Scientist: The target is an EscE/YscE/SsaE family type III secretion system needle protein co-chaperone from Oceanospirillales.

Its sequence is: MADNDFVSLSVTEDRLSTDKDGKHKQQLLAQLNQDLDTVRKKRNSGLAPDEFACADALIDAIDDAIKVVELTWHKHHDNKKTH

The starting nanobody, numbered sequentially along its chain, is: EVQLVESGGGLVQPGGSLRLSCAASGRIFNALLMAWYRQAPGKGRELVAGIIRGEIALYADSVKGRFTISRDNAKNTLYLQMNSLRPEDTAVYYCAAIFLDDDDDDSVDLSRAQYWGQGTLVTVSS

Folding the sequences together gives this model.
């Protein structure tokens, strides 16, 4: 059975799993939100149609990365919430 | 300046595996996004897998658990390991590297900050 233990996903999961205070999570989210803001500003600066489509796709990817960070953190810290 | 060349596509049986490679002729390790996109016949281009800030891997729901994105900084190469292939994975697969230069150049636009390969065809059929 080939183990699809993903290098990039595993590293992120490792850091988030030991991130009890959420400090690493918040640092990643801050960086990603900054990236998102930067791409939105460039999109608003009057892009050609092809550039606009690229900016939209990149925004979607950054949004997905934000979700991955939040989901991964909660996956490892879901027992913080009492049932 | 940055050139991306995909390889590893081909014809494969359902349930089979392929590894795509994207060799870069420039530095791609500073890219905001390094990704694989695909375009099936008659459909739009969609994100398959990406690495954001060299750290966060993301996958389309349709490939999660079957595909693995990775990179080798020493070889300046991005990989996509595709397992358990299905006919619906048939598409041209494109490597992309997108840079975001938020500080260095007021004239930067996204058309100059993105690089795409020419694509490699993957056909999953018996």
């Amino acid at each position: 059975m080939a183990d699809n233990d993903f290098v990039s996903l595993s590293v992120t999961e490792d850091r988030l799993s030991t991130d009890k205070d959420g400090k690493h999570k918040q640092q990643l989210l801050a960086q990603l939100n900054q990236d998102l803001d930067t791409v939105r500003k460039k999109r608003n600066s009057g892009l050609a149609p092809d550039e606009f489509a690229c900016a939209d796709a990149l925004i979607d990817a950054i949004d997905d990365a934000i979700k991955v960070v939040e989901l991964t953190w909660h996956k490892h810290h879901d027992n913080k919430k009492t049932h | 300046e940055v050139q991306l060349v995909e390889s590893g596509g081909g014809l494969v049986q359902p349930g089979g595996s392929l590894r795509l490679s994207c060799a870069a002729s420039g530095r791609i390790f500073n890219a905001l996004l390094m990704a694989w996109y695909r375009q099936a016949p008659g459909k739009g281009r969609e994100l398959v897998a990406g690495i954001i800030r060299g750290e966060i891997a993301l996958y389309a729901d349709s490939v999660k658990g079957r595909f693995t994105i990775s990179r080798d900084n020493a070889k300046n190469t991005l990989y996509l390991q595709m397992n358990s292939l299905r006919p619906e994975d048939t598409a041209v697969y494109y490597c992309a590297a997108i840079f975001l230069d938020d500080d260095d150049d007021d004239s930067v636009d996204l058309s100059r900050a993105q690089y795409w390969g020419q694509g490699t065809l993957v056909t999953v059929s018996s």

Colleague: All structures and binding effects here are computed, not measured, and may be mistaken.

Scientist: The first trial is I51P, at a CDR2 residue with no steady target contact. What happens?

Colleague: It is predicted to be neutral, so the starting design remains the reference on which edits are made. The pose shifts and proline meets target L58 and I62, but contacts with target L9 and C54 disappear, perhaps cancelling the gain.

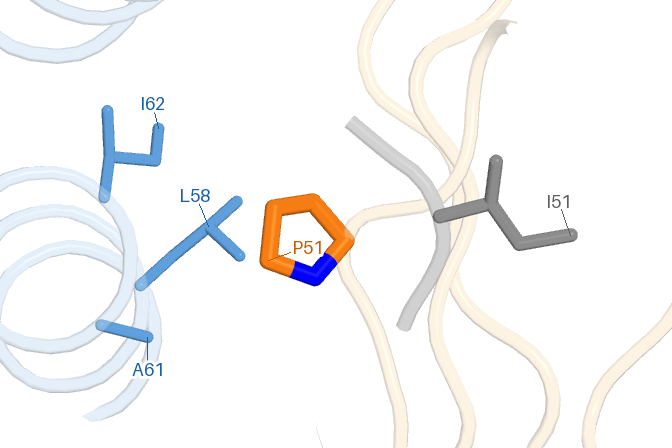
I51P near target L58, A61 and I62, with the old binder laid onto the new pose, the old side chain gray, the new orange and target residues blue. These views use one predicted model apiece and draw its polar contacts as dashes; a bond that most other predictions lack is treated as absent in the text.

Scientist: In CDR3, L100 lies against target D35, T38 and V39. What about L100N?

Colleague: It ranks about the same. In a shifted pose, asparagine keeps only target T38. Binder D109 also moves away from the like charge of target E51, which may offset the lost packing.

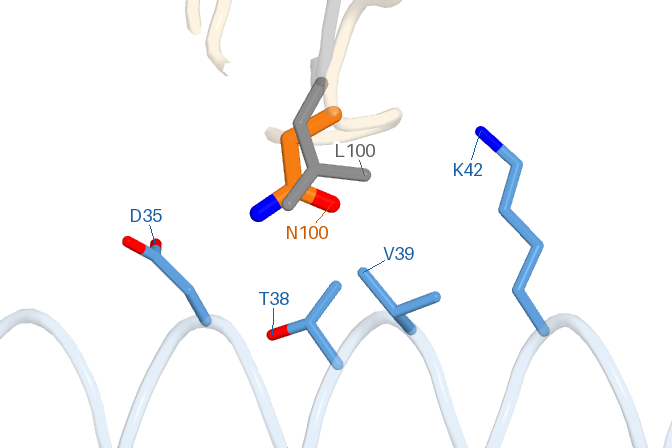
L100N beside target D35, T38, V39 and K42.

Scientist: Suppose those two positions change together, as I51H and L100Q?

Colleague: The predicted effect is negative. The model cannot place this binder reliably, so contacts offer no explanation, and neither edit can be singled out.

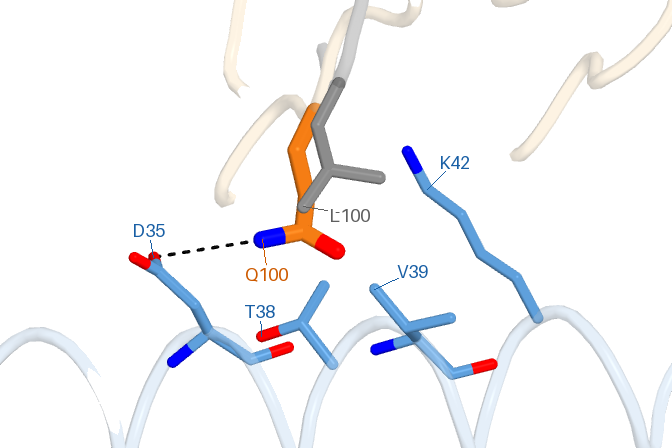
L100Q with target D35, T38, V39 and K42.

Scientist: Next come A57T in CDR2 and D101E in CDR3. The alanine rests on target L9, while the aspartate grazes target K42.

Colleague: The pair is predicted to be neutral. Threonine still meets target L9 and glutamate finds no lasting partner, so the interface seems little altered.

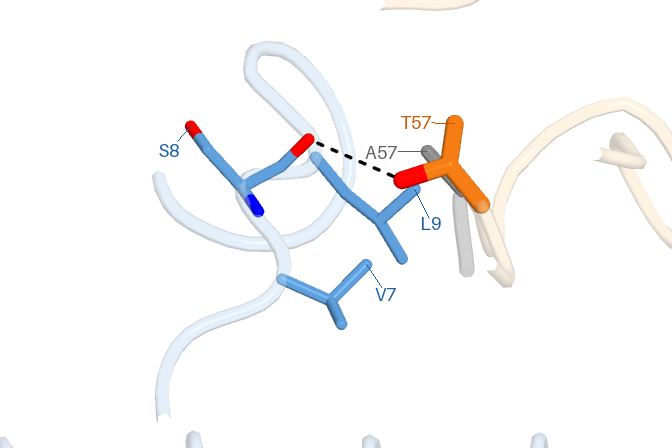
A57T near target V7, S8 and L9.

Scientist: Binder L32, in CDR1, touches target D35, L58 and I62, while D102 in CDR3 has no regular partner. How do L32A and D102S fare?

Colleague: The ranking hardly moves. Neither new residue holds a contact, but binder V108 gains a backbone hydrogen bond to target K42, possibly compensating for the missing leucine.

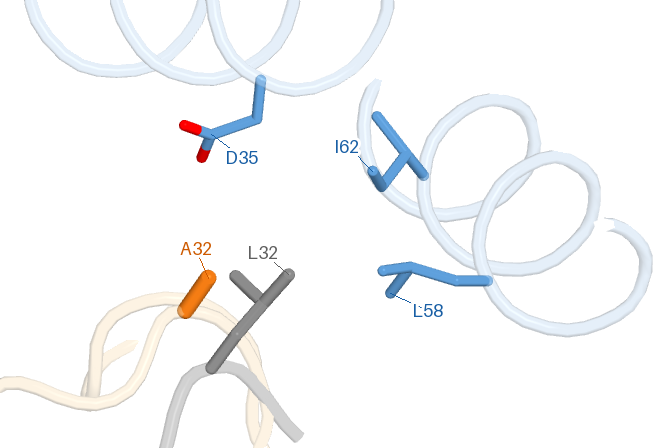
Binder L32A with target D35, L58 and I62.

Scientist: And D102P alone, at that same unengaged position?

Colleague: Its predicted effect is neutral. Proline stays off the target. The bond from binder V108 to target K42 appears again, while binder E55 loses its salt bridge to target R15, perhaps an even trade.

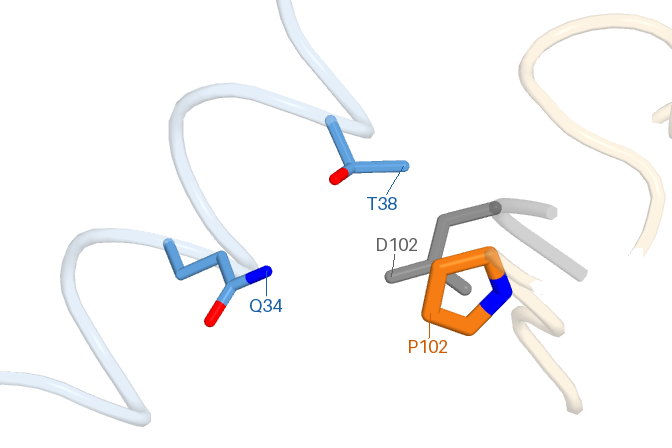
D102P near target Q34 and T38.

Scientist: In CDR2, R53 leans on target Q31 and forms a salt bridge with target D35, while G54 makes no stable contact. What do R53N and G54A do?

Colleague: They rank level with the reference. Asparagine only brushes target Q31, L32 and D35. The shifted pose may make up for that, as binder W116 reaches target C54 and binder V108 gains a backbone hydrogen bond to target K42.

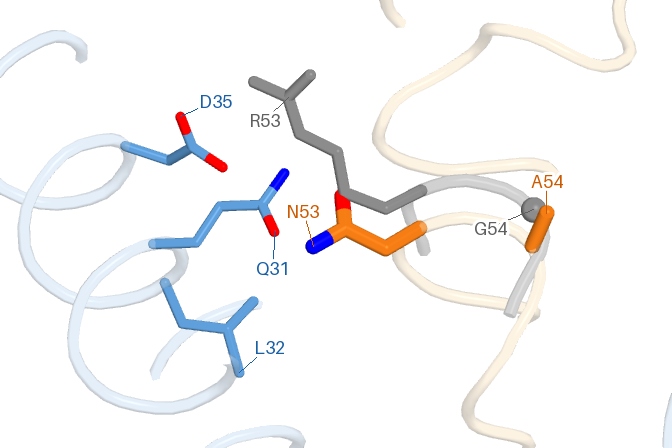
R53N and G54A beside target Q31, L32 and D35.

Scientist: What about V108D with R112P in CDR3? The valine skims target K42, and the arginine has no steady partner.

Colleague: This design ranks higher and becomes the reference, carrying both edits forward. The pose shifts, and proline settles against target K42, L47 and C54, while binder D108 makes no lasting contact. Binder D109 leaves target E51 and forms a salt bridge with target K42. Added nonpolar packing and a swap of repulsion for attraction probably both help, though the edits' shares cannot be separated.

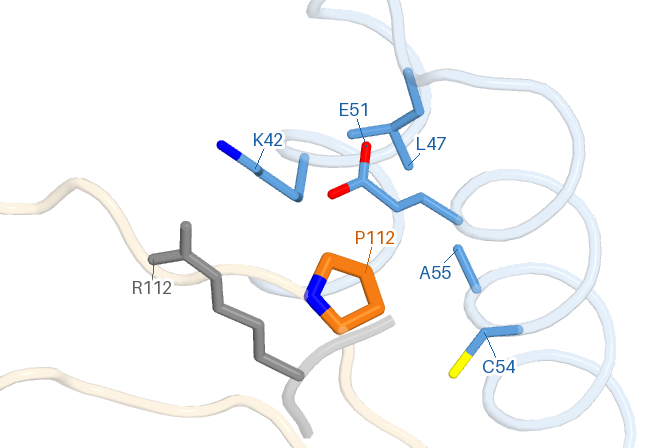
R112P among target K42, L47, E51, C54 and A55, with the old binder laid onto the new pose.

Scientist: In this reference, L33 in CDR1 sits against target A61. How does L33I do?

Colleague: It is far less likely to bind, by the model. Isoleucine contacts target L58 instead, and binder L32 loses its hold on that residue. Branching next to the backbone may disturb how CDR1 fits, but the contacts do not explain so large a drop.

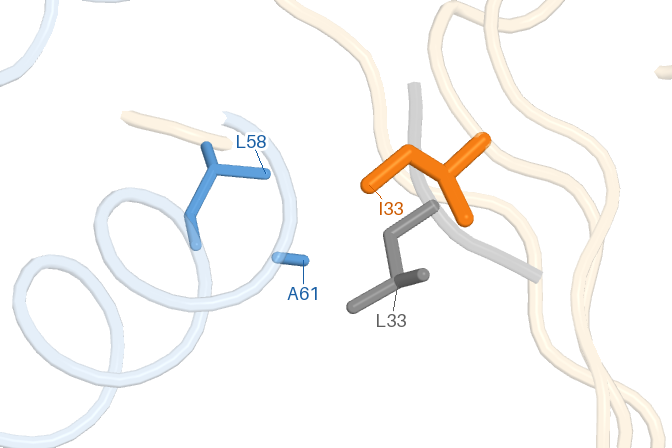
L33I beside target L58 and A61.

Scientist: Binder L100 now touches target T38, V39 and L58. What follows from L100A?

Colleague: It is predicted to be deleterious. Alanine retains only target T38, and extra packing elsewhere does not rescue it. A methyl group is probably too short to reach the hydrophobic surface of target V39 and L58.

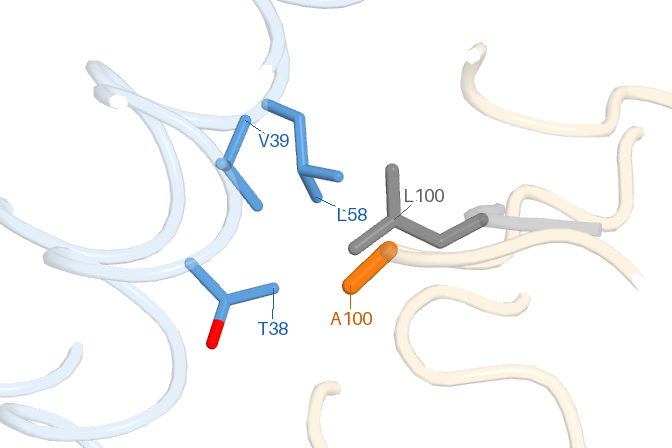
L100A with target T38, V39 and L58.

Scientist: Next is R53S, where the arginine still meets target Q31 and pairs with target D35.

Colleague: That ranks lower. Serine makes only glancing contact with target Q31, L32 and D35, and the lost salt bridge is a likely cost. Asparagine is tolerated here in the earlier trial, but alongside G54A, on another reference and with possibly compensating contacts.

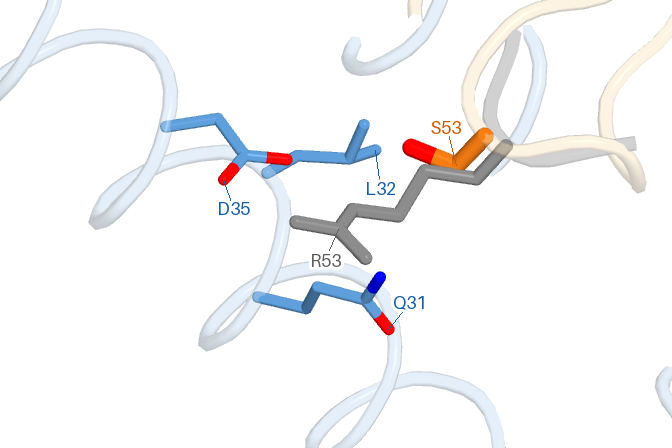
R53S near target Q31, L32 and D35.

Scientist: What of S111A with P112R? The serine grazes target K42, and the proline lies against target K42, L47 and C54.

Colleague: The predicted effect is negative. The pose moves and alanine meets target E51, but arginine finds no stable contact and binder D109 loses its bridge to target K42. Since binder D108 is still present, this suggests the proline matters, although S111A clouds the comparison.

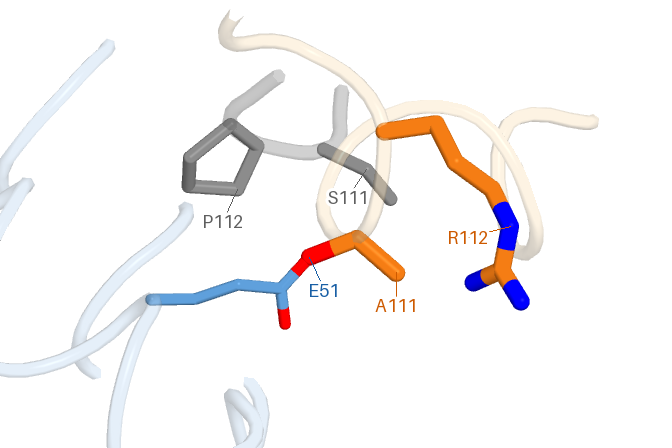
P112R and S111A near target E51, with the old binder laid onto the new pose.

Scientist: Binder L32 rests on target L58, and binder L110 has a backbone hydrogen bond to target K42. What if they change through L32M and L110Y?

Colleague: Together they are predicted to be neutral and are not kept. Methionine spans target D35, L58 and I62, while tyrosine just brushes target K42 and L47. Target K42 gains a backbone hydrogen bond with binder L100 but loses its salt bridge to binder D109, so gains and losses seem to balance.

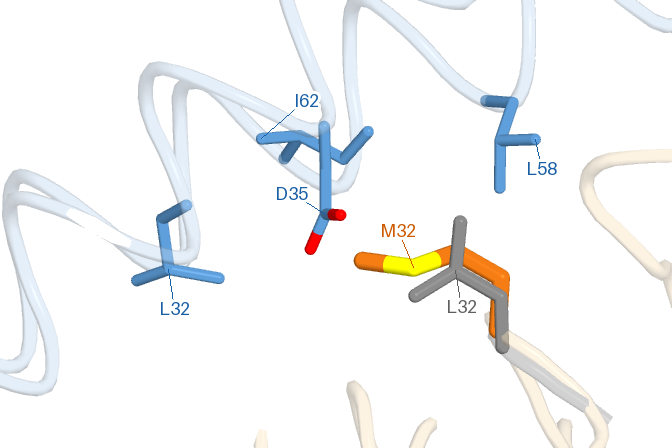
Binder L32M among target L32, D35, L58 and I62.

Scientist: The binder's own L58, in CDR2, covers target A61, D64 and A65. How about L58V?

Colleague: By the model, that is less likely to bind. Valine keeps target D64 and A65 but misses A61, and binder D109 loses its salt bridge to target K42 too. Leucine's longer reach appears to suit this helix face.

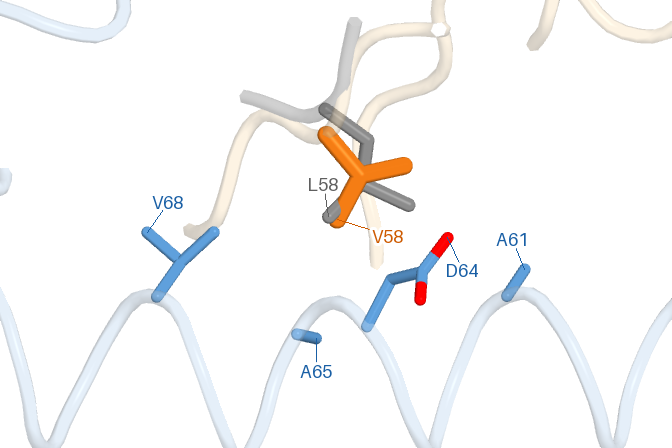
Binder L58V beside target A61, D64, A65 and V68.

Scientist: Back in CDR3, S111 lightly touches target K42 and Q114 rests on target C54. What comes of S111E with Q114N?

Colleague: The predicted effect is negative. Glutamate still only grazes target K42 and asparagine keeps target C54, which binder I98 also reaches as the pose shifts. An extra negative charge near target D50 and E51 might be unfavorable, but the contacts give no clear explanation, and neither edit is isolated.

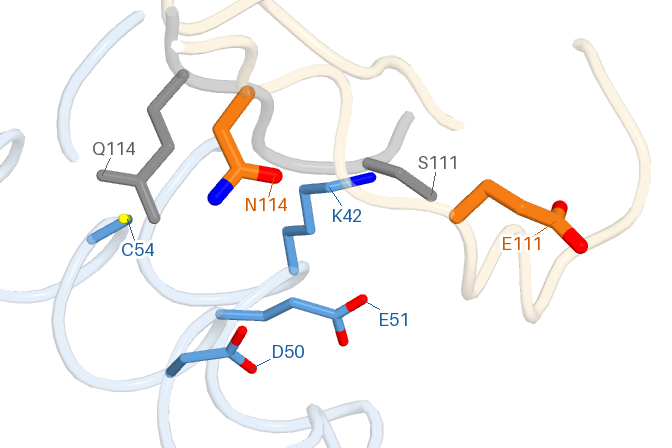
Q114N and S111E near target K42, D50, E51 and C54.

Scientist: I52 in CDR2 sits on target A61 and A65. What does I52L do?

Colleague: It is predicted to be deleterious. Leucine touches target I62 and A65, giving up A61, and the pose shifts. Its size matches isoleucine's, so the likely problem is shape, with the branch lying farther from the backbone.

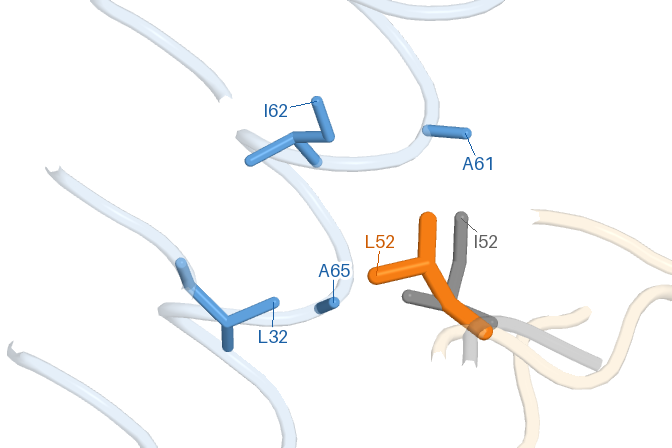
I52L near target L32, A61, I62 and A65.

Scientist: How about L58N combined with I98T? The binder's leucine lies across target A61, D64 and A65, and the isoleucine, in CDR3, touches target L58.

Colleague: The combination ranks lower. In a shifted pose, asparagine scarcely reaches target D64, while threonine maintains contact with target L58 and binder S111 gains a hydrogen bond to target E51. A polar amide is probably a poor match for target A61 and A65, though either edit could contribute.

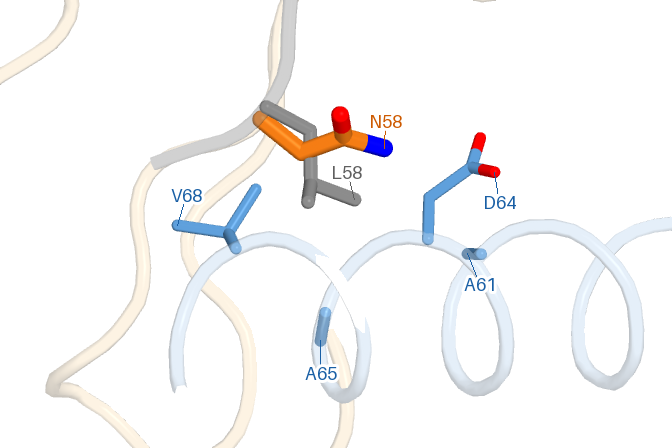
Binder L58N with target A61, D64, A65 and V68.

Scientist: And I52V, where the isoleucine meets target A61 and A65?

Colleague: The predicted effect is positive, and the edit joins the reference. Valine preserves both alanine contacts, and binder R53 now also reaches target L32. Valine keeps isoleucine's branch near the backbone with one carbon fewer, which may let the loop sit more snugly.

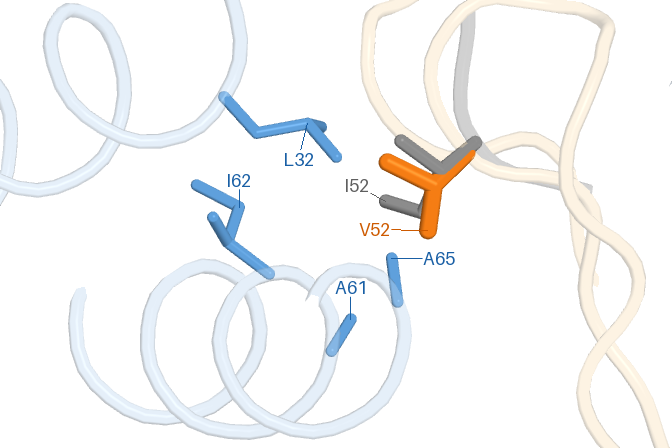
I52V near target L32, A61, I62 and A65.

Scientist: F99 in CDR3 only skims target C54 and L58. What happens with F99G?

Colleague: It ranks about the same, so phenylalanine stays. Glycine has the same faint contacts, suggesting the ring adds little to the interface, although binder L32 slips off target D35 and binder L100 off target L58.

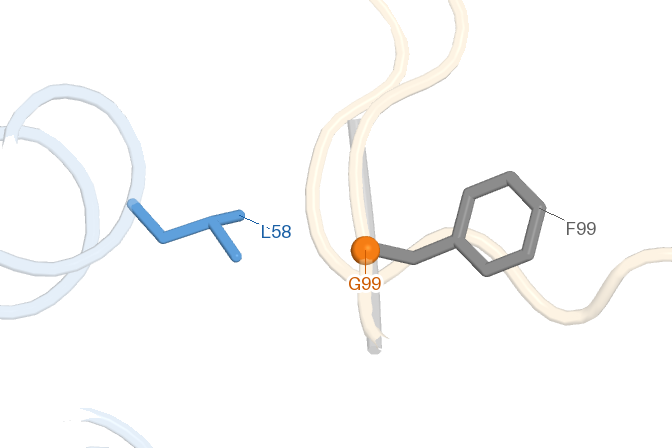
F99G beside target L58.

Scientist: Which design is best overall?

Colleague: The one carrying I52V, V108D and R112P. It ranks far higher than the start, and its predicted interface is moderately confident.

Its sequence is: EVQLVESGGGLVQPGGSLRLSCAASGRIFNALLMAWYRQAPGKGRELVAGIVRGEIALYADSVKGRFTISRDNAKNTLYLQMNSLRPEDTAVYYCAAIFLDDDDDDSDDLSPAQYWGQGTLVTVSS

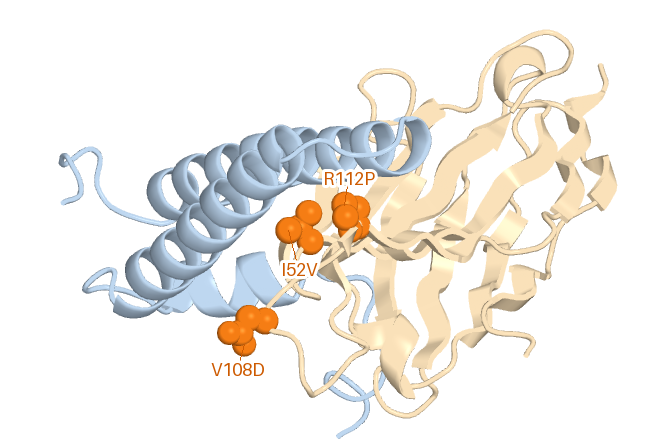
The final complex, with the target pale blue, the binder pale orange and the side chains changed by I52V, V108D and R112P as orange spheres.

Scientist: So what does this target want from a binder?

Colleague: The predictions favor closely fitted nonpolar side chains on and beside its helices: valine at binder 52 and leucines at 33 and 58 around target A61 and A65, leucine at 100 over target V39 and L58, and proline at 112 against target L47 and C54. They also favor complementary charges, with binder R53, E55 and D109 pairing with target D35, R15 and K42, respectively. In this pose, they argue against shortening binder R53, L58 or L100, and against treating leucine and isoleucine as interchangeable at binder 33 and 52.